The target is a response regulator from Klebsiella pneumoniae.

Target sequence: MPDLNDGDLTEERNISVVLINRYPLESIAIKTLLENKGVSVTGEAINGMDALRIVDQLQPNTIIVDVDLPDIDGIGLVETLRKRLYKGSGFVE

Starting antibody Fv, with heavy (HC) and light (LC) chains each numbered sequentially: VH: EVKLVESGGGLVKPGGSLKLSCAASGFNIDSVFMSWVRQTPEKRLEWVATIYLETGLSYSLDSVKGRFTFFRDNARNTLYLQMSSLRSEDTAMYFCSRERGDIVLAYWGQGTLVTVSS VL: DVLMTQTPLSLPVGLGDQASISCRSSQSAVFTNGFTSFEWYLQKPGQSPKLLIYKISNRASGVPDRFSGSGSGTDFTLKISRVEAEDLGVYYCFQARSGIETFGGGTKLEIK

The two are predicted to dock like this:
Amino acid sequence: MPDLNDGDLTEERNISVVLINRYPLESIAIKTLLENKGVSVTGEAINGMDALRIVDQLQPNTIIVDVDLPDIDGIGLVETLRKRLYKGSGFVE
Amino acid sequence: EVKLVESGGGLVKPGGSLKLSCAASGFNIDSVFMSWVRQTPEKRLEWVATIYLETGLSYSLDSVKGRFTFFRDNARNTLYLQMSSLRSEDTAMYFCSRERGDIVLAYWGQGTLVTVSS
Amino acid sequence: DVLMTQTPLSLPVGLGDQASISCRSSQSAVFTNGFTSFEWYLQKPGQSPKLLIYKISNRASGVPDRFSGSGSGTDFTLKISRVEAEDLGVYYCFQARSGIETFGGGTKLEIK
Repeated sequence: MPDLNDGDLTEERNISVVLINRYPLESIAIKTLLENKGVSVTGEAINGMDALRIVDQLQPNTIIVDVDLPDIDGIGLVETLRKRLYKGSGFVE
Repeated sequence: EVKLVESGGGLVKPGGSLKLSCAASGFNIDSVFMSWVRQTPEKRLEWVATIYLETGLSYSLDSVKGRFTFFRDNARNTLYLQMSSLRSEDTAMYFCSRERGDIVLAYWGQGTLVTVSS
Repeated sequence: DVLMTQTPLSLPVGLGDQASISCRSSQSAVFTNGFTSFEWYLQKPGQSPKLLIYKISNRASGVPDRFSGSGSGTDFTLKISRVEAEDLGVYYCFQARSGIETFGGGTKLEIK
């Protein structure tokens, strides 16, 4: 059951993000900005293979995907992940 | 029940090629991670590769990159390992394995032996 | 490159004794940001390896509670509180992290 006292407003604090970016320094920068705004980065991946594992495991609310990944294009990754996620959303940057 | 059966091992000279098979039953090899692991004559275990079968994305041990390739046959529910430019150090019992949830090597076959010798 | 140093290489024990196997990783296991896993496997003579412990301390289905895993950072331990004859075999630690999967060298548990 959702927690009514903090369900809708504090679920913004419970918003979970997985960052998928091949460049660690960009990931650190994005994570820092998101966490300063109260958004939790619960997982990170540097390629599509690892993303497939951790998104399935973590079931995040949101994925942020770099277009230029070393093993699969980011759009292709989002399409693959959306077949397996009904509750989340993906952002390609 | 999940079952994995490896085959295709044998004796081959250095520089030669072999194709190993991992026949799967009890699940479809479409949206799963599978791995190859080898065990040397010294009984050391060495991870070789992991493949996400839906897309064919894979990563592998550096020493086998360019020499080992992976592909599947959905009709036969089988993962293949094509080995080329084989070296004596590739001599091992080769196992395939399937990932399950948080467990990377959850199910194992019984293995197929590859011997690379002059 | 991650090195997994497993000690001892051979561990003779009497039945009913406690056994302890150590595994040290050259790099810390990371479970918070990327994909990581730390597992223990037992290979009995003539068999394929079988999972004992996953995520450092969780027993796989059917594994007796005399097996326990622990550790953090770079140091990990498998303990068997009362060794039984069926525990004979070679134990391997395994660490999986983003694109790097590594086994320890193995510990042969011998009854004597």

All structures and binding effects here are computed estimates, and none has been tested by experiment.

## Mutant 1

Once HC L57I + HC G101K + LC S98N is in the sequence, affinity is predicted to be higher. In CDR-L3, LC Ser98 only grazes the target's Ile46 and Asp50, whereas Asn packs against Ile46 and hydrogen bonds to Asp50 through its backbone. (Residues without a chain label are always the target's.) HC Ile57, in CDR-H2, keeps leucine's contacts with Asp71 and Ile72 but loses Met49 in this model, and HC Lys101 just brushes Asp56. The credit cannot be divided, and all three mutations enter the parent sequence.

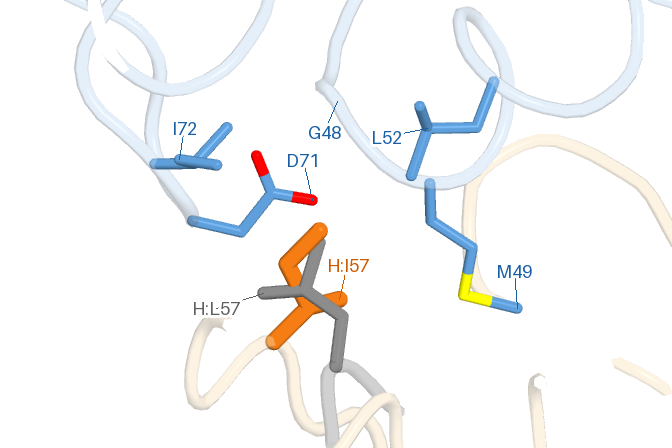
HC L57I beside Met49, Asp71 and Ile72, with the old side chain gray, the new one orange and target residues blue. Here and below, any dashes link polar atoms that lie close in one sampled model; the description keeps to bonds found in a majority of the models.

## Mutant 2

In silico, the affinity of HC I57L + HC E99Q + LC F35R falls far below that of the parent sequence. No reliable bound structure emerges. In the parent, HC Glu99 forms a salt bridge with Arg53, and LC Phe35 lies against Arg53, Ile54 and Gln57. Removing a negative charge and adding a positive one near this arginine is a plausible cause.

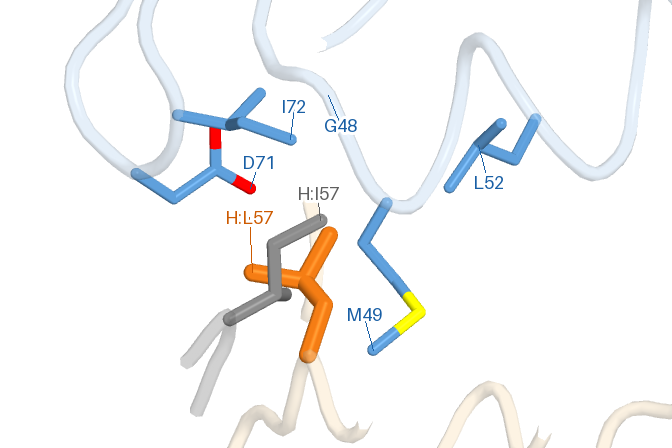
HC I57L with Met49, Asp71 and Ile72.

## Mutant 3

Introduced into this binder, LC N33Y is a predicted improvement for binding. In CDR-L1, LC Asn33 contacts Thr42 and Gly43 and hydrogen bonds to the Thr42 backbone. Tyr gives up that bond and rests against Val41 and Thr42, probably covering more surface with its ring. LC Thr36 and LC Lys55 also pick up Gln57. This mutant becomes the parent sequence.

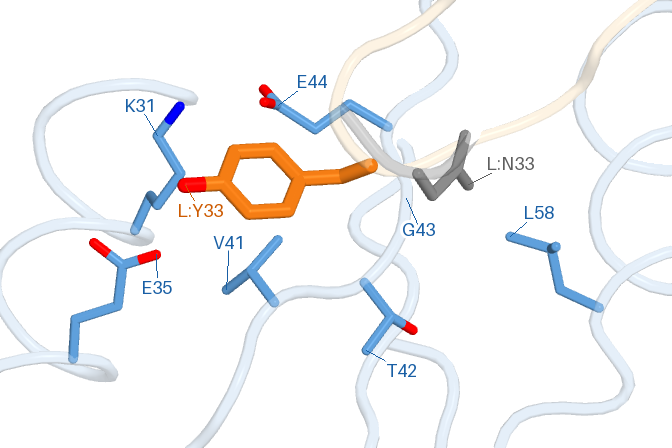
LC N33Y near Val41, Thr42, Gly43 and Glu44.

## Mutant 4

Scoring HC V104N suggests poorer binding to the target. HC Val104, in CDR-H3, packs against Arg53, and Asn trades that packing for a hydrogen bond. The bond may not repay the cost of stripping water from an amide, so Val stays.

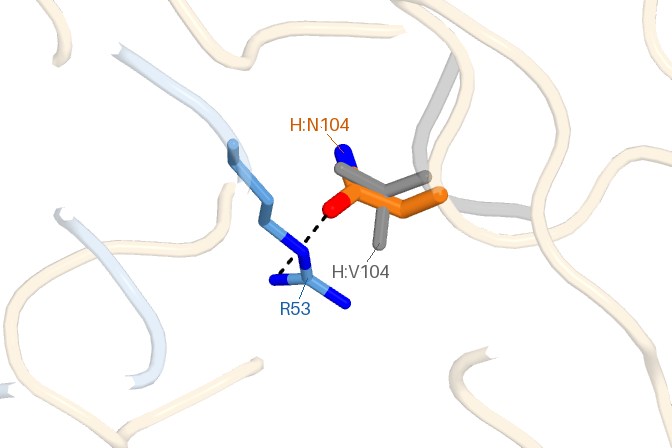
HC V104N next to Arg53.

## Mutant 5

With HC Y59I + LC G34L + LC N98L in place, affinity is expected to be much lower. HC Ile59 still touches Met49 and Asp71 but cannot make tyrosine's hydrogen bonds to Asn47 and Asp71. LC Leu98 loosens from Ile46 and Asp50. Although LC Leu34 gains Thr42 and Gly43, the binder shifts, and HC Glu54 loses its salt bridge with Lys83. The new nonpolar contacts apparently fail to replace the polar ones.

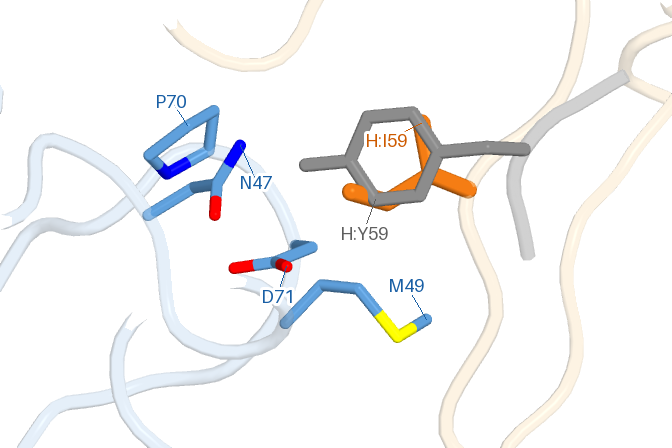
HC Y59I among Asn47, Met49 and Asp71.

## Mutant 6

The computed affinity of HC T55A is on par with the parent sequence. HC Thr55, in CDR-H2, touches Ile72 and Thr80, while Ala reaches only Thr80. The Ile72 contact seems dispensable, or is offset by new packing of HC Glu54 against Lys83. The parent keeps Thr.

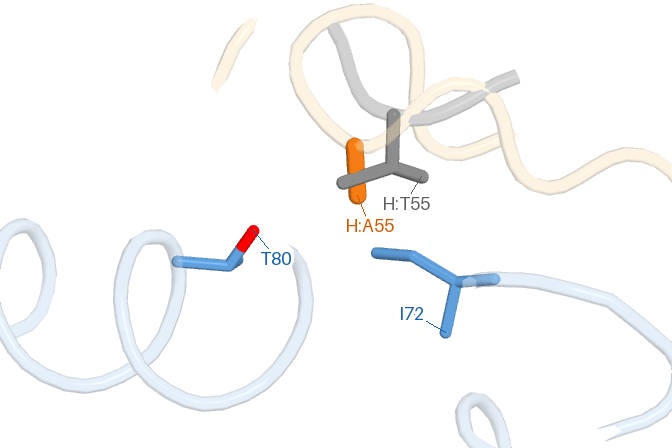
HC T55A beside Ile72 and Thr80.

## Mutant 7

HC V32F + HC F33G + HC T55I is a large predicted setback for binding. Glycine removes the CDR-H1 ring of HC Phe33 from Met49 and Leu52, likely leaving this hydrophobic patch poorly covered. HC Tyr52 moves from Thr80 and Arg84 toward Met49 and Arg53. New contacts from HC Phe32 to Phe91 and Glu93, and from HC Ile55 to Leu52, do not rescue the mutant.

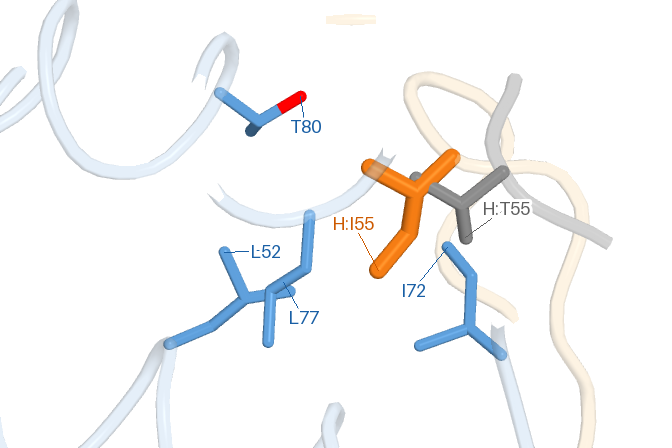
HC T55I with Leu52, Ile72 and Thr80.

## Mutant 8

Modeling LC F35L + LC R97M + LC E101P suggests far poorer binding, and yields no dependable complex. LC Arg97 scarcely meets Asp50 in the parent, so the other mutations are likelier causes. Leu replaces the ring lying across Arg53, Ile54 and Gln57, while Pro removes the LC Glu101 salt bridge to Arg53 and may distort CDR-L3.

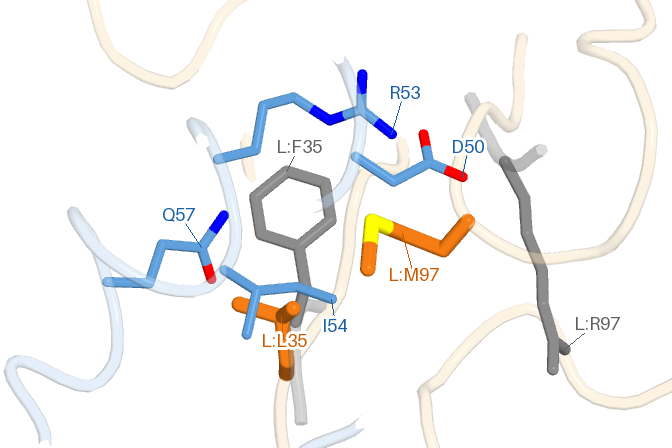
LC F35L + LC R97M near Asp50, Arg53, Ile54 and Gln57.

## Mutant 9

Once HC F33L + HC Y52N + HC I57T is introduced, predicted affinity drops sharply. The binder cannot be placed with confidence. In the parent, these residues together cover Met49, Leu52, Ile72 and Thr80, and HC Tyr52 hydrogen bonds to Arg84. Smaller or more polar side chains presumably cannot fill this largely nonpolar surface.

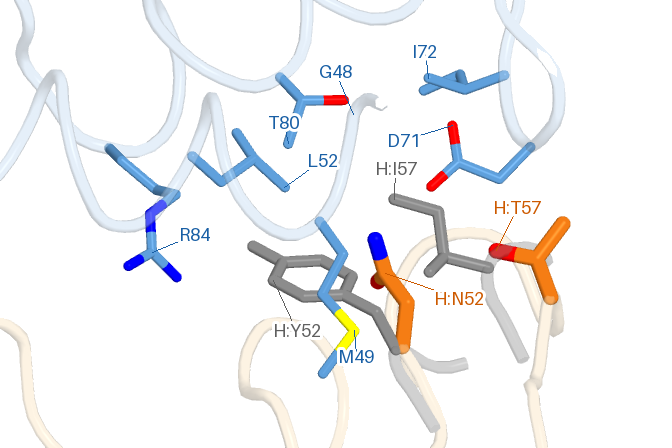
HC Y52N + HC I57T laid onto the parent's pose, near Met49, Leu52, Ile72, Thr80 and Arg84.

## Mutant 10

In silico, HC Y59T + LC Y33I + LC E101Q binds much more weakly than the parent sequence. HC Thr59 retains Met49 but loses the hydrogen bonds to Asn47 and Asp71. LC Ile33 slides from Val41 toward Gly43 and Glu44. Neutral LC Gln101 cannot form the salt bridge and hardly reaches Arg53. Any of these changes could contribute.

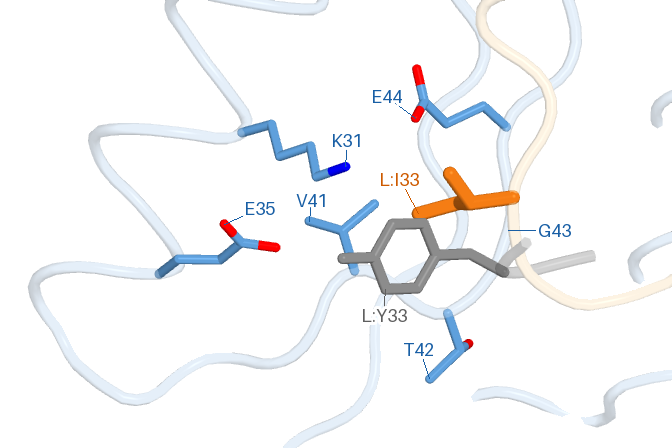
LC Y33I along Val41, Thr42, Gly43 and Glu44.

## Mutant 11

In this binder, HC I57L + HC E99D + LC A96G is a major predicted setback. HC Ile57 now spans Met49, Asp71 and Ile72, and Leu loses Ile72. HC Glu99 pairs with Arg84 in this model of the parent, while the shorter Asp pairs with Arg53. LC Gly96 gives up a faint Arg53 contact. HC Thr50 also leaves Met49, and HC Tyr59 leaves Asn47, so a loosened CDR-H2 may outweigh new light-chain hydrogen bonds.

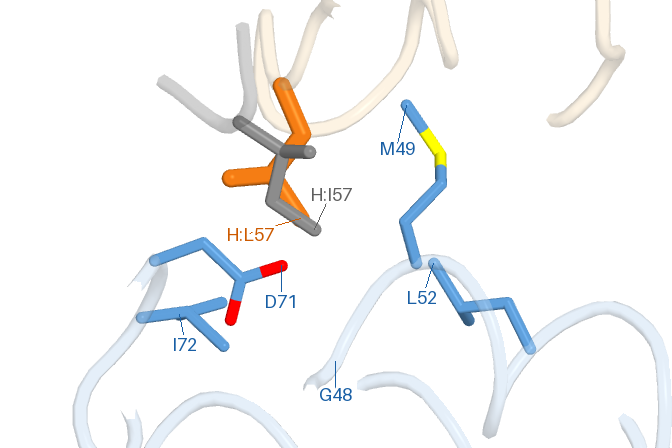
HC I57L beside Met49, Asp71 and Ile72.

## Mutant 12

Scoring HC I57V points to much poorer binding. Val touches the same Met49, Asp71 and Ile72, and the only loss is LC Lys55 against Gln57, so the contacts do not explain a drop this large. Valine, one carbon smaller, may fit less snugly.

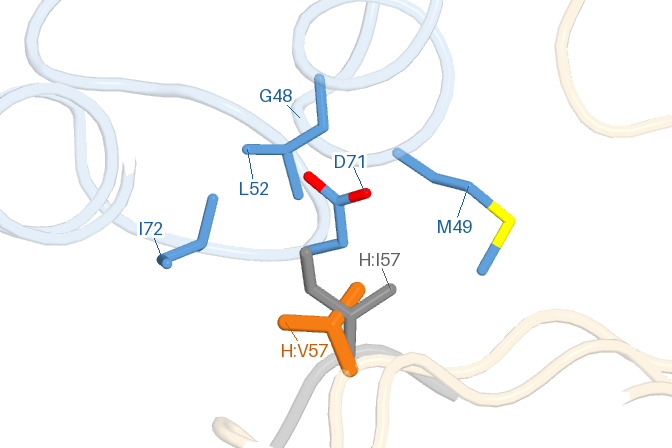
HC I57V against Met49, Asp71 and Ile72.

## Mutant 13

With LC N98S in the sequence, affinity is predicted to be far lower. Ser keeps the backbone hydrogen bond to Asp50 and adds a side-chain bond, but no longer packs against Ile46. HC Tyr52 also loses packing with Arg84. This isolated reversal suggests that Asn contributed to mutant 1, perhaps by reaching Ile46 while remaining polar beside Asp50.

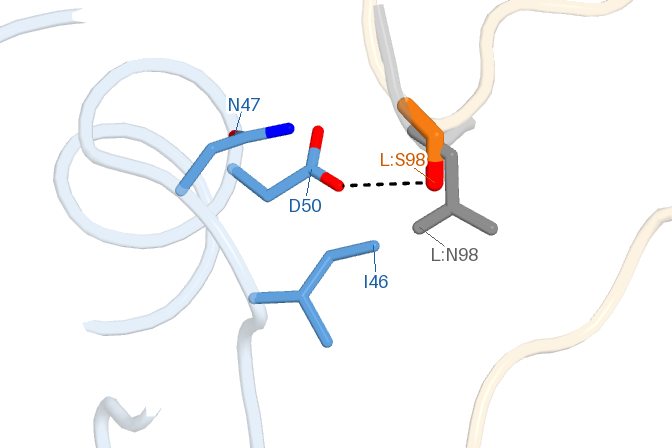
LC N98S near Ile46, Asn47 and Asp50.

## Mutant 14

The modeled affinity of LC F31R + LC Y33F + LC G34K declines steeply relative to the parent sequence. LC Arg31 gains a salt bridge with Glu44, but LC Phe33 leaves Val41 and Thr42, and LC Lys34 merely skims Thr42. CDR-H3 also loses contacts with Arg53 and Gln57. The new ion pair apparently cannot offset these losses.

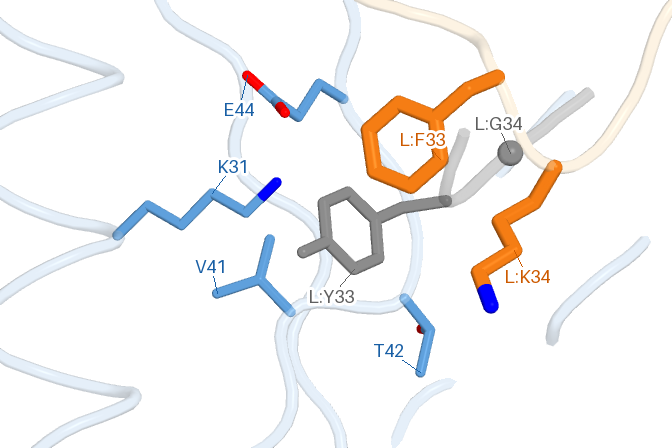
LC Y33F + LC G34K near Lys31, Val41, Thr42 and Glu44, with the old binder laid onto the new pose.

## Mutant 15

HC T55A + HC R100T + LC S37Q is a predicted improvement for binding. LC Ser37 has no lasting target contact, whereas the longer Gln packs against Arg53 and hydrogen bonds to it. LC Phe31 settles onto Asp50 and Ile54, and LC Tyr33 bonds to Glu44, although HC Val104 leaves Arg53. HC Ala55 again keeps only Thr80, and HC 100 makes no steady contact before or after. Since HC T55A is neutral alone, LC Gln37 is the likeliest contributor, but it is not isolated. All three mutations are kept.

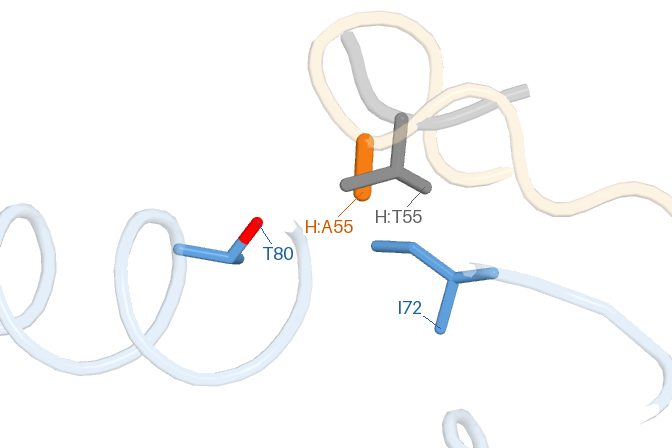
HC T55A next to Ile72 and Thr80.

## The resulting design

Mutant 15 is the best design overall, with a confidently modeled interface and predicted binding far better than at the start. It carries HC T55A + HC L57I + HC R100T + HC G101K + LC N33Y + LC S37Q + LC S98N.

Final sequence: VH: EVKLVESGGGLVKPGGSLKLSCAASGFNIDSVFMSWVRQTPEKRLEWVATIYLEAGISYSLDSVKGRFTFFRDNARNTLYLQMSSLRSEDTAMYFCSRETKDIVLAYWGQGTLVTVSS VL: DVLMTQTPLSLPVGLGDQASISCRSSQSAVFTYGFTQFEWYLQKPGQSPKLLIYKISNRASGVPDRFSGSGSGTDFTLKISRVEAEDLGVYYCFQARNGIETFGGGTKLEIK

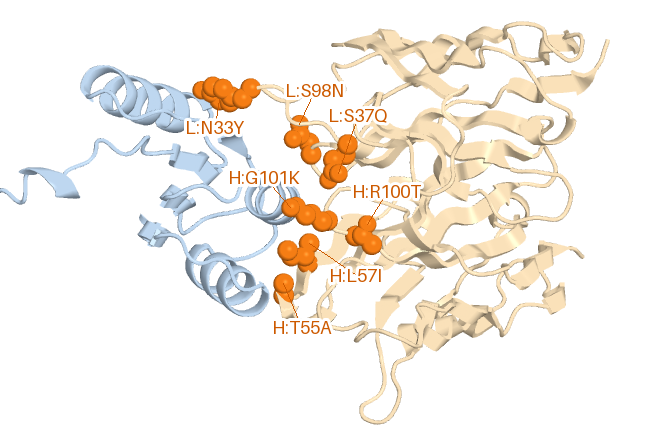
The whole final complex, with the target pale blue, the binder pale orange and side chains that differ from the start as orange spheres.

## What this target wants

Around Arg53, the predictions favor acidic partners at HC Glu99 and LC Glu101, a ring at LC Phe35 and a long polar side chain at LC Gln37. Over Met49, Leu52, Ile72 and Thr80, they favor the bulk of HC Phe33, HC Tyr52 and HC Ile57, while HC 55 can be small. HC Tyr59 combines packing with hydrogen bonds to Asn47 and Asp71.

The clearest preferences come from single mutations: Ile over Val at HC 57, Val over Asn at HC 104, Tyr over Asn at LC 33 beside Val41 and Thr42, and Asn over Ser at LC 98 beside Ile46 and Asp50. The others are inferred from combined mutations. The models argue against replacing the interface rings with smaller groups, removing negative charge near Arg53, or giving up packing for an extra hydrogen bond.